User: The target is acylphosphatase, a small enzyme that hydrolyses acyl phosphates.

Target sequence: MQLELKRDGKKMVQVKVRIYGSVQGVFFRHSARKEAERLGLTGWVRNSDDGSVEAIAEGSKDKLEEFVAWCKKGPTAAEVEKVQVEWNEADENLERFEIV

Starting minibinder, 78 residues: QKIKVPITDPEVKKAAKKAFKEAEKVVEKLKGGKPVENLTAENYKEKKDFYAFFFEEDDILLMIIVDKKTGEVKVEVG

In silico complex, binder last:
Amino acid sequence: MQLELKRDGKKMVQVKVRIYGSVQGVFFRHSARKEAERLGLTGWVRNSDDGSVEAIAEGSKDKLEEFVAWCKKGPTAAEVEKVQVEWNEADENLERFEIV
Amino acid sequence: QKIKVPITDPEVKKAAKKAFKEAEKVVEKLKGGKPVENLTAENYKEKKDFYAFFFEEDDILLMIIVDKKTGEVKVEVG
Repeated sequence: MQLELKRDGKKMVQVKVRIYGSVQGVFFRHSARKEAERLGLTGWVRNSDDGSVEAIAEGSKDKLEEFVAWCKKGPTAAEVEKVQVEWNEADENLERFEIV
Repeated sequence: QKIKVPITDPEVKKAAKKAFKEAEKVVEKLKGGKPVENLTAENYKEKKDFYAFFFEEDDILLMIIVDKKTGEVKVEVG
């Protein structure tokens, strides 16, 4: 059984994103971690075998919306073509934002 | 100067030399003036108006952007 934890009395939410385009080999994962840390989010990011970048982030909805908006742009050398977004309840098992 | 992806295009080689020189300067400064040895670029990407060179040295991540027309160099620290 997992206890639901709230930050500042707000419900934590999860977003899963899959980012397509010219997005690998441009420090996307490192930039995503930096952005997530700035926003106080936990989660993870990885490169997928199909050339996409996949991330899961948890935190307040407002901060997650900022994170998704950032993913649609990415770092300077990235060319983001599509971002698939899925909203879920938070698992609340994540302590930091990691590159996996 | 080493880059993990071979470069044969003379224009890319020219930009890479600028990028390596700038990257060495930035890493040396961030390491408190210690000489930089064996700096290696992980890869590069060619975009419409610029080249981007990606360096990783210990915990330091650098993207060095070289403008194709002006040769102007910009630095982004990861």

Where does the binder sit?

Reply: The structures and binding outcomes here all come from computation, not from experimental measurement. The binder's strands lie against two target loops, one carrying G25, V26 and F27, the other T76 and A77.

Binder F54 rests against target V26, F27 and A77, and binder L61 against F27 and the helix residue H30. Binder F50, M63 and I65 gather around target T76, to which binder E76 hydrogen-bonds. Binder N43 and K45 meet the first loop, while binder K47 reaches target S22, A77 and E79.

User: What does the binder mutation F54E do?

Reply: Predicted affinity decreases relative to the start. The candidate has no reliable pose, but trading an aromatic ring on strand 2 for a carboxylate probably suits the nonpolar target V26, F27 and A77 poorly.

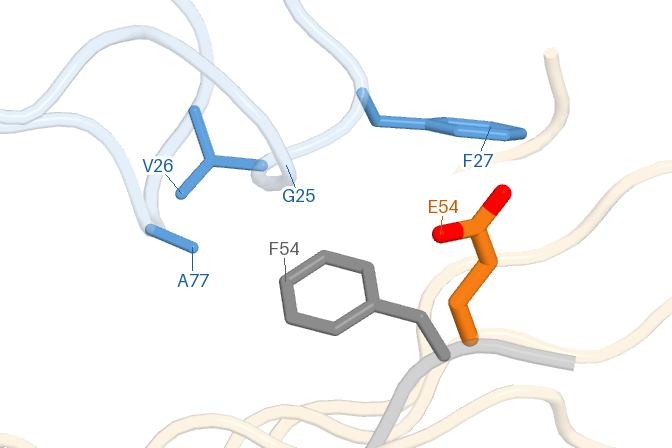
F54E near target G25, V26, F27 and A77, with the old side chain gray, the new one orange and target residues blue. Only one of the repeated predictions is pictured each time, with dashes for its possible hydrogen bonds; only those that persist from model to model count as bonds in the text.

User: And E76R?

Reply: Predicted affinity is about the same, so E76 stays. This strand 4 glutamate hydrogen-bonds to target T76. The arginine's contacts are uncertain, but the result suggests that negative charge is not essential here.

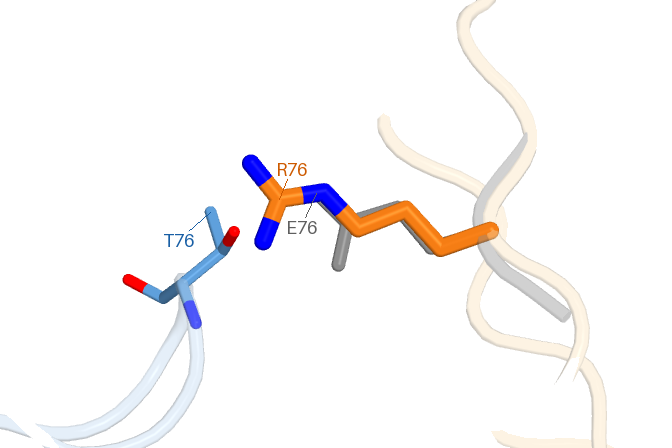
E76R, laid onto the earlier design's pose, beside target T76.

User: What about M63Q?

Reply: It decreases predicted affinity. The strand 3 methionine lies against target T76, and a similarly long but polar side chain may fit there less well. The glutamine cannot be placed with confidence.

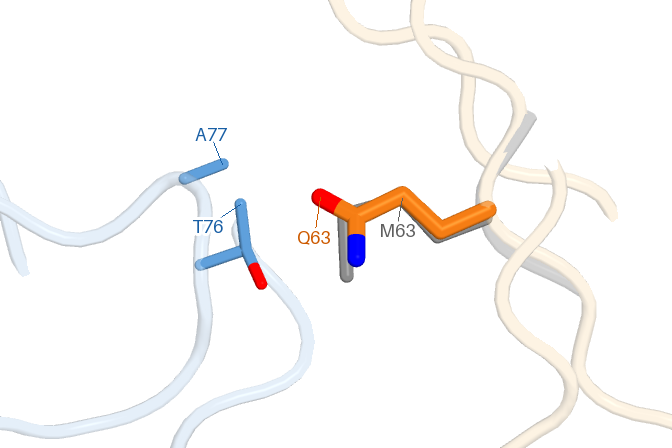
M63Q with target T76 and A77.

User: How does K47F fare?

Reply: Predicted affinity decreases. From a binder loop, the lysine hydrogen-bonds to target S22 and the A77 backbone and forms a salt bridge with E79. Phenylalanine can do neither, and its rigid ring may be awkward here, though the pose is unresolved.

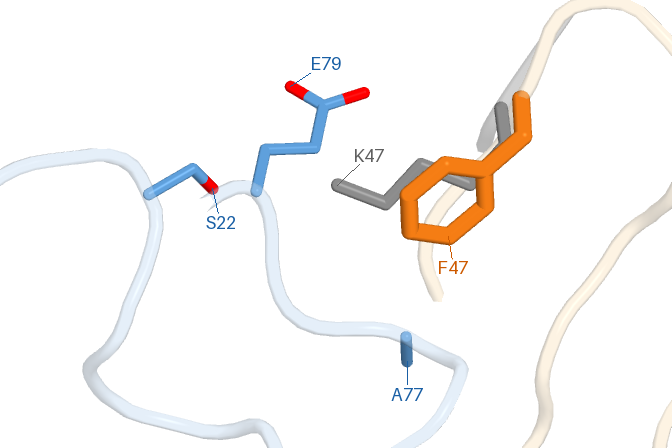
K47F with target S22, A77 and E79.

User: What happens with F50Y?

Reply: There is little change in predicted affinity, and F50 is retained. Phenylalanine on strand 2 sits against target T76, whereas tyrosine only grazes T76 and A77. Binder F54 also loses its contact with target A77, and binder I65 with T76. These losses don't explain the level outcome.

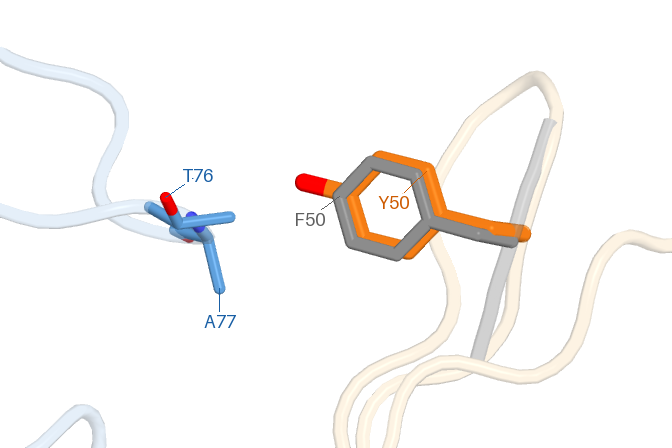
F50Y beside target T76 and A77.

User: And G78A, at the binder's C-terminus?

Reply: Predicted affinity increases, making this the best design so far. Glycine only brushes target K34, while alanine settles against target F27. Binder M63 also gains contacts with target F27 and P75, and binder E76 adds a hydrogen bond to the target T76 backbone. The added methyl plausibly helps by covering more of the aromatic ring. G78A carries forward.

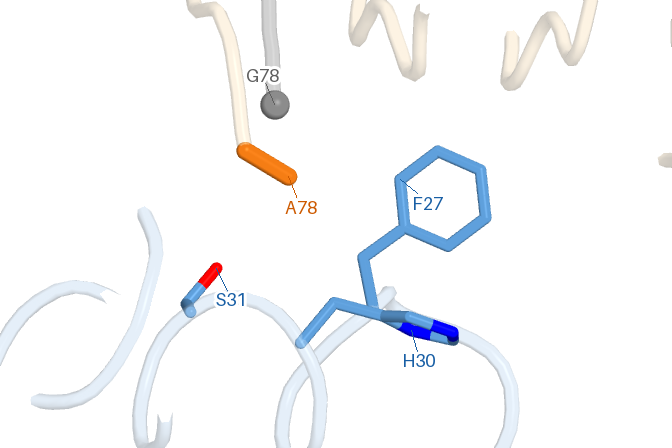
G78A with target F27, H30 and S31.

User: What does F55W do on that background?

Reply: It decreases predicted affinity. Either ring at this strand 2 position scarcely reaches target F27, but binder E76 loses its bond to the target T76 backbone, so the extra bulk may act indirectly.

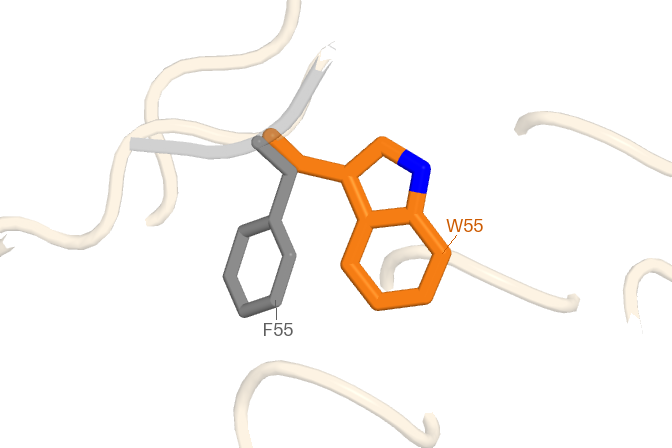
F55W, with no target residue close enough to be drawn.

User: How about A78M?

Reply: Predicted affinity holds roughly steady, so alanine stays. Both side chains contact target F27. Binder M63 shifts from target F27 and P75 to T76, and binder E76 loses its backbone hydrogen bond. A longer nonpolar side chain seems tolerated without net benefit.

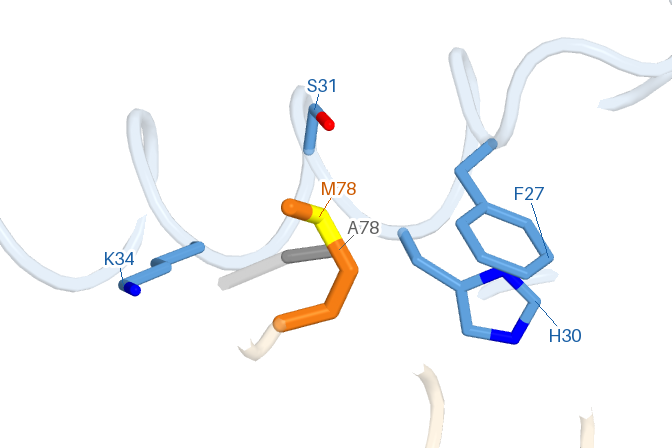
A78M with target F27, H30, S31 and K34.

User: And E76D?

Reply: Predicted affinity decreases sharply. Binder E76 hydrogen-bonds to both the side chain and backbone of target T76. Aspartate keeps the charge but is one methylene shorter. No dependable pose emerges, but since arginine is tolerated in the starting design, reach may matter more than charge.

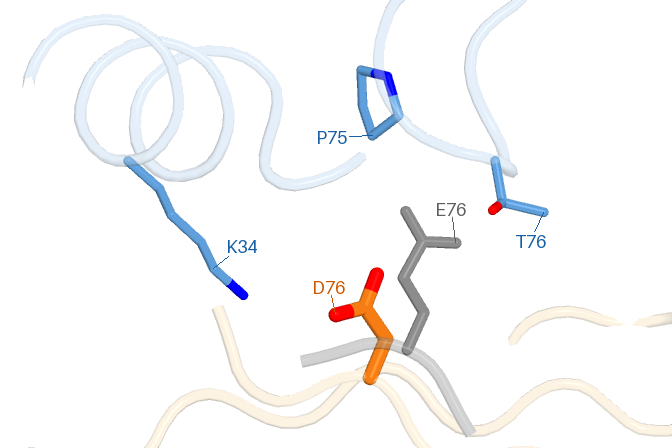
E76D with target K34, P75 and T76.

User: What comes of L62E?

Reply: A large decrease in predicted affinity. This strand 3 leucine hardly meets target F27, and the candidate's placement is uncertain, so contacts don't account for it. A charge here might disturb the binder's own fold.

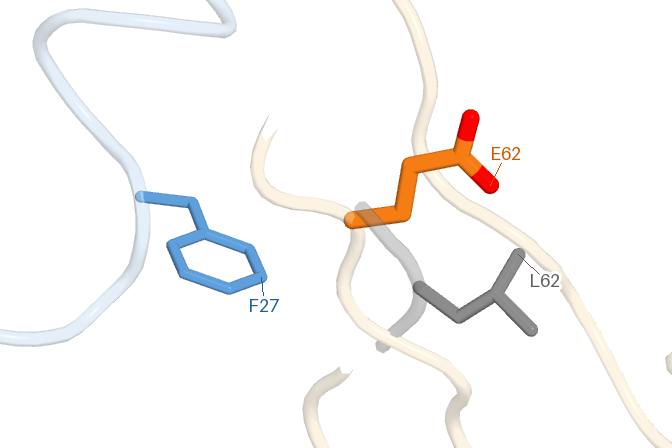
L62E, laid onto the earlier design's pose, near target F27.

User: What about K47M?

Reply: Predicted affinity increases. Methionine gives up the lysine's hydrogen bonds and salt bridge but still lies against target A77 and E79. Binder K45 now hydrogen-bonds to target S22 and the backbones of S22 and A77, while leaving V26. Binder M63 loses its packing with target F27 and P75.

A flexible, unbranched side chain may fill this spot as phenylalanine cannot, with K45 taking over the polar role. K47M joins G78A in the best design so far.

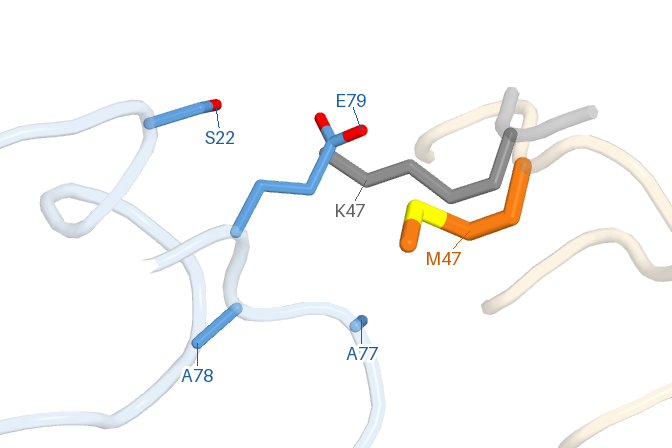
K47M with target S22, A77, A78 and E79.

User: How does F54Y compare with that design?

Reply: Predicted affinity decreases greatly. Only a hydroxyl is added, but the patch of target V26, F27 and A77 that holds the phenylalanine may offer it neither room nor a partner. Its actual placement is unclear.

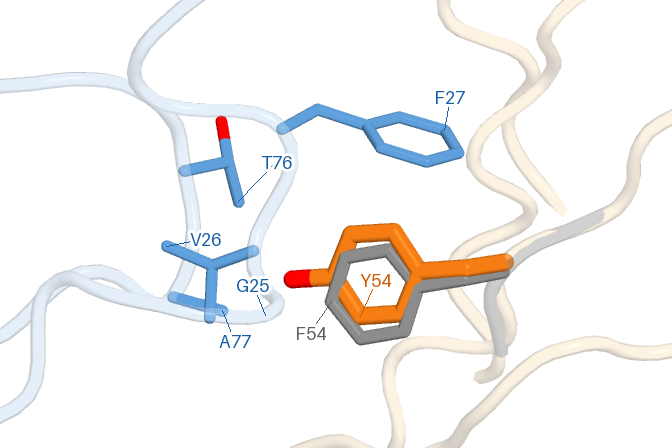
F54Y with target G25, V26, F27, T76 and A77.

User: And F54I?

Reply: This also brings a steep decrease in predicted affinity, with no trustworthy pose. Isoleucine is nonpolar, so hydrophobicity alone seems insufficient. Alongside glutamate and tyrosine, it suggests that this patch prefers a flat, wholly nonpolar ring.

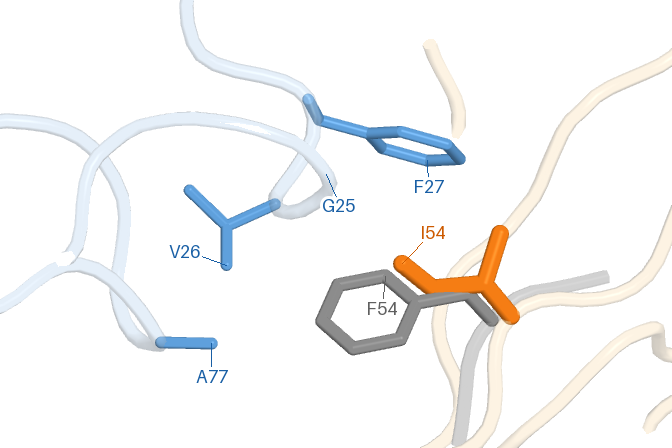
F54I with target G25, V26, F27 and A77.

User: What does A78D do?

Reply: Predicted affinity decreases. Alanine's contact with target F27 disappears, and aspartate only skims target H30, S31 and K34. Given that alanine and methionine both reach F27, nonpolar contact with that ring is probably what counts.

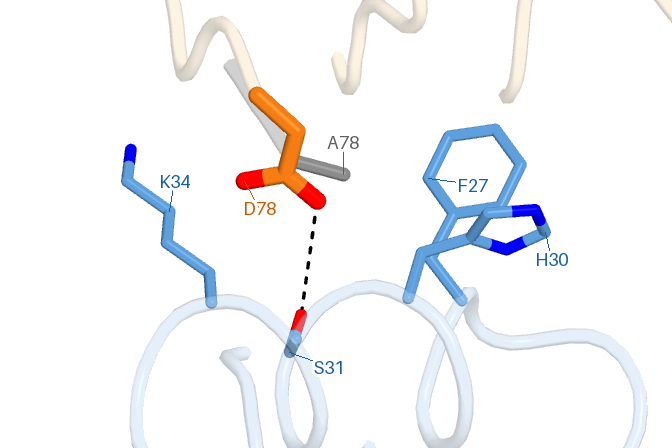
A78D with target F27, H30, S31 and K34.

User: How does A52W fare?

Reply: It decreases predicted affinity by a wide margin. The strand 2 alanine is just within reach of target A77. Tryptophan may crowd that loop, although the pose is too uncertain to show it.

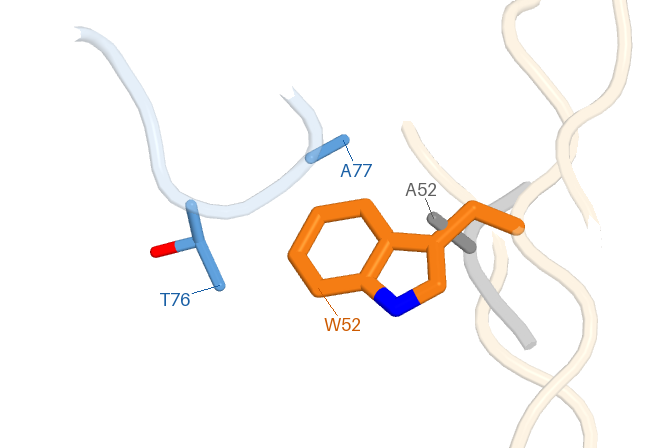
A52W beside target T76 and A77.

User: And M63S?

Reply: Predicted affinity increases, and the mutation is kept. In the best design so far, methionine makes only glancing contact with target V26, F27, P75, T76 and A77. Serine merely brushes F27, but binder E76 gains a hydrogen bond to the target T76 backbone. A small side chain may let that loop settle better, which the longer glutamine would not, though M63Q is judged on a different background.

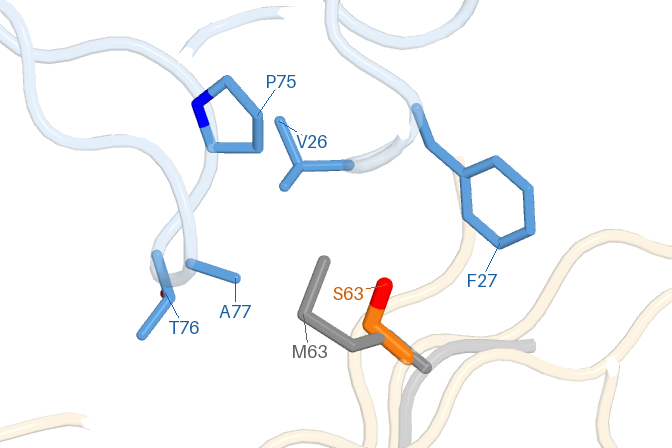
M63S with target V26, F27, P75, T76 and A77.

User: Which design is best overall?

Reply: The one combining K47M, M63S and G78A. Its predicted affinity increases greatly over the start, and its interface is modelled with confidence.

Final sequence: QKIKVPITDPEVKKAAKKAFKEAEKVVEKLKGGKPVENLTAENYKEMKDFYAFFFEEDDILLSIIVDKKTGEVKVEVA

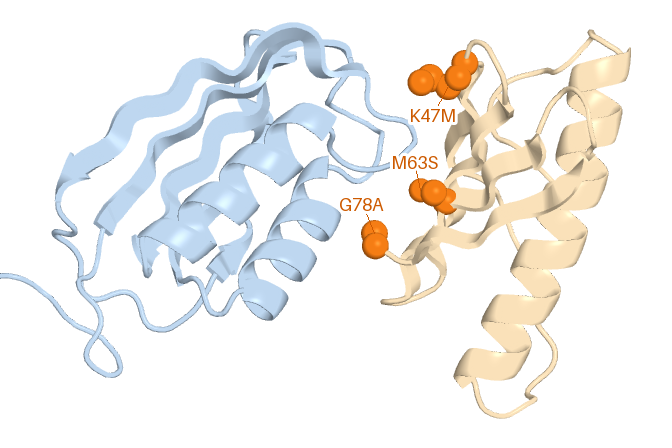
The whole final complex, with the target pale blue, the binder pale orange and side chains that differ from the start as orange spheres.

User: What does this target want from a binder?

Reply: The predictions favor nonpolar cover around target F27: phenylalanine at binder position 54, which also meets V26 and A77, and alanine at 78, where methionine does about as well. Binder L61 adds contact with target F27 and H30, though no candidate varies it.

Around target T76, they favor binder F50 and I65 for packing, a long hydrogen-bonding side chain at 76 and a small serine at 63. At the edges, binder M47 lies against target A77 and E79, binder K45 bonds to S22 and A77 and forms a salt bridge with E79, and the binder V77 backbone hydrogen-bonds to target K34.

On the binder, the predictions disfavor replacing F54, even with tyrosine or isoleucine, and shortening E76 to aspartate. They also argue against acidic residues at 62 or 78, glutamine at 63, phenylalanine at 47, and tryptophan at 52 or 55.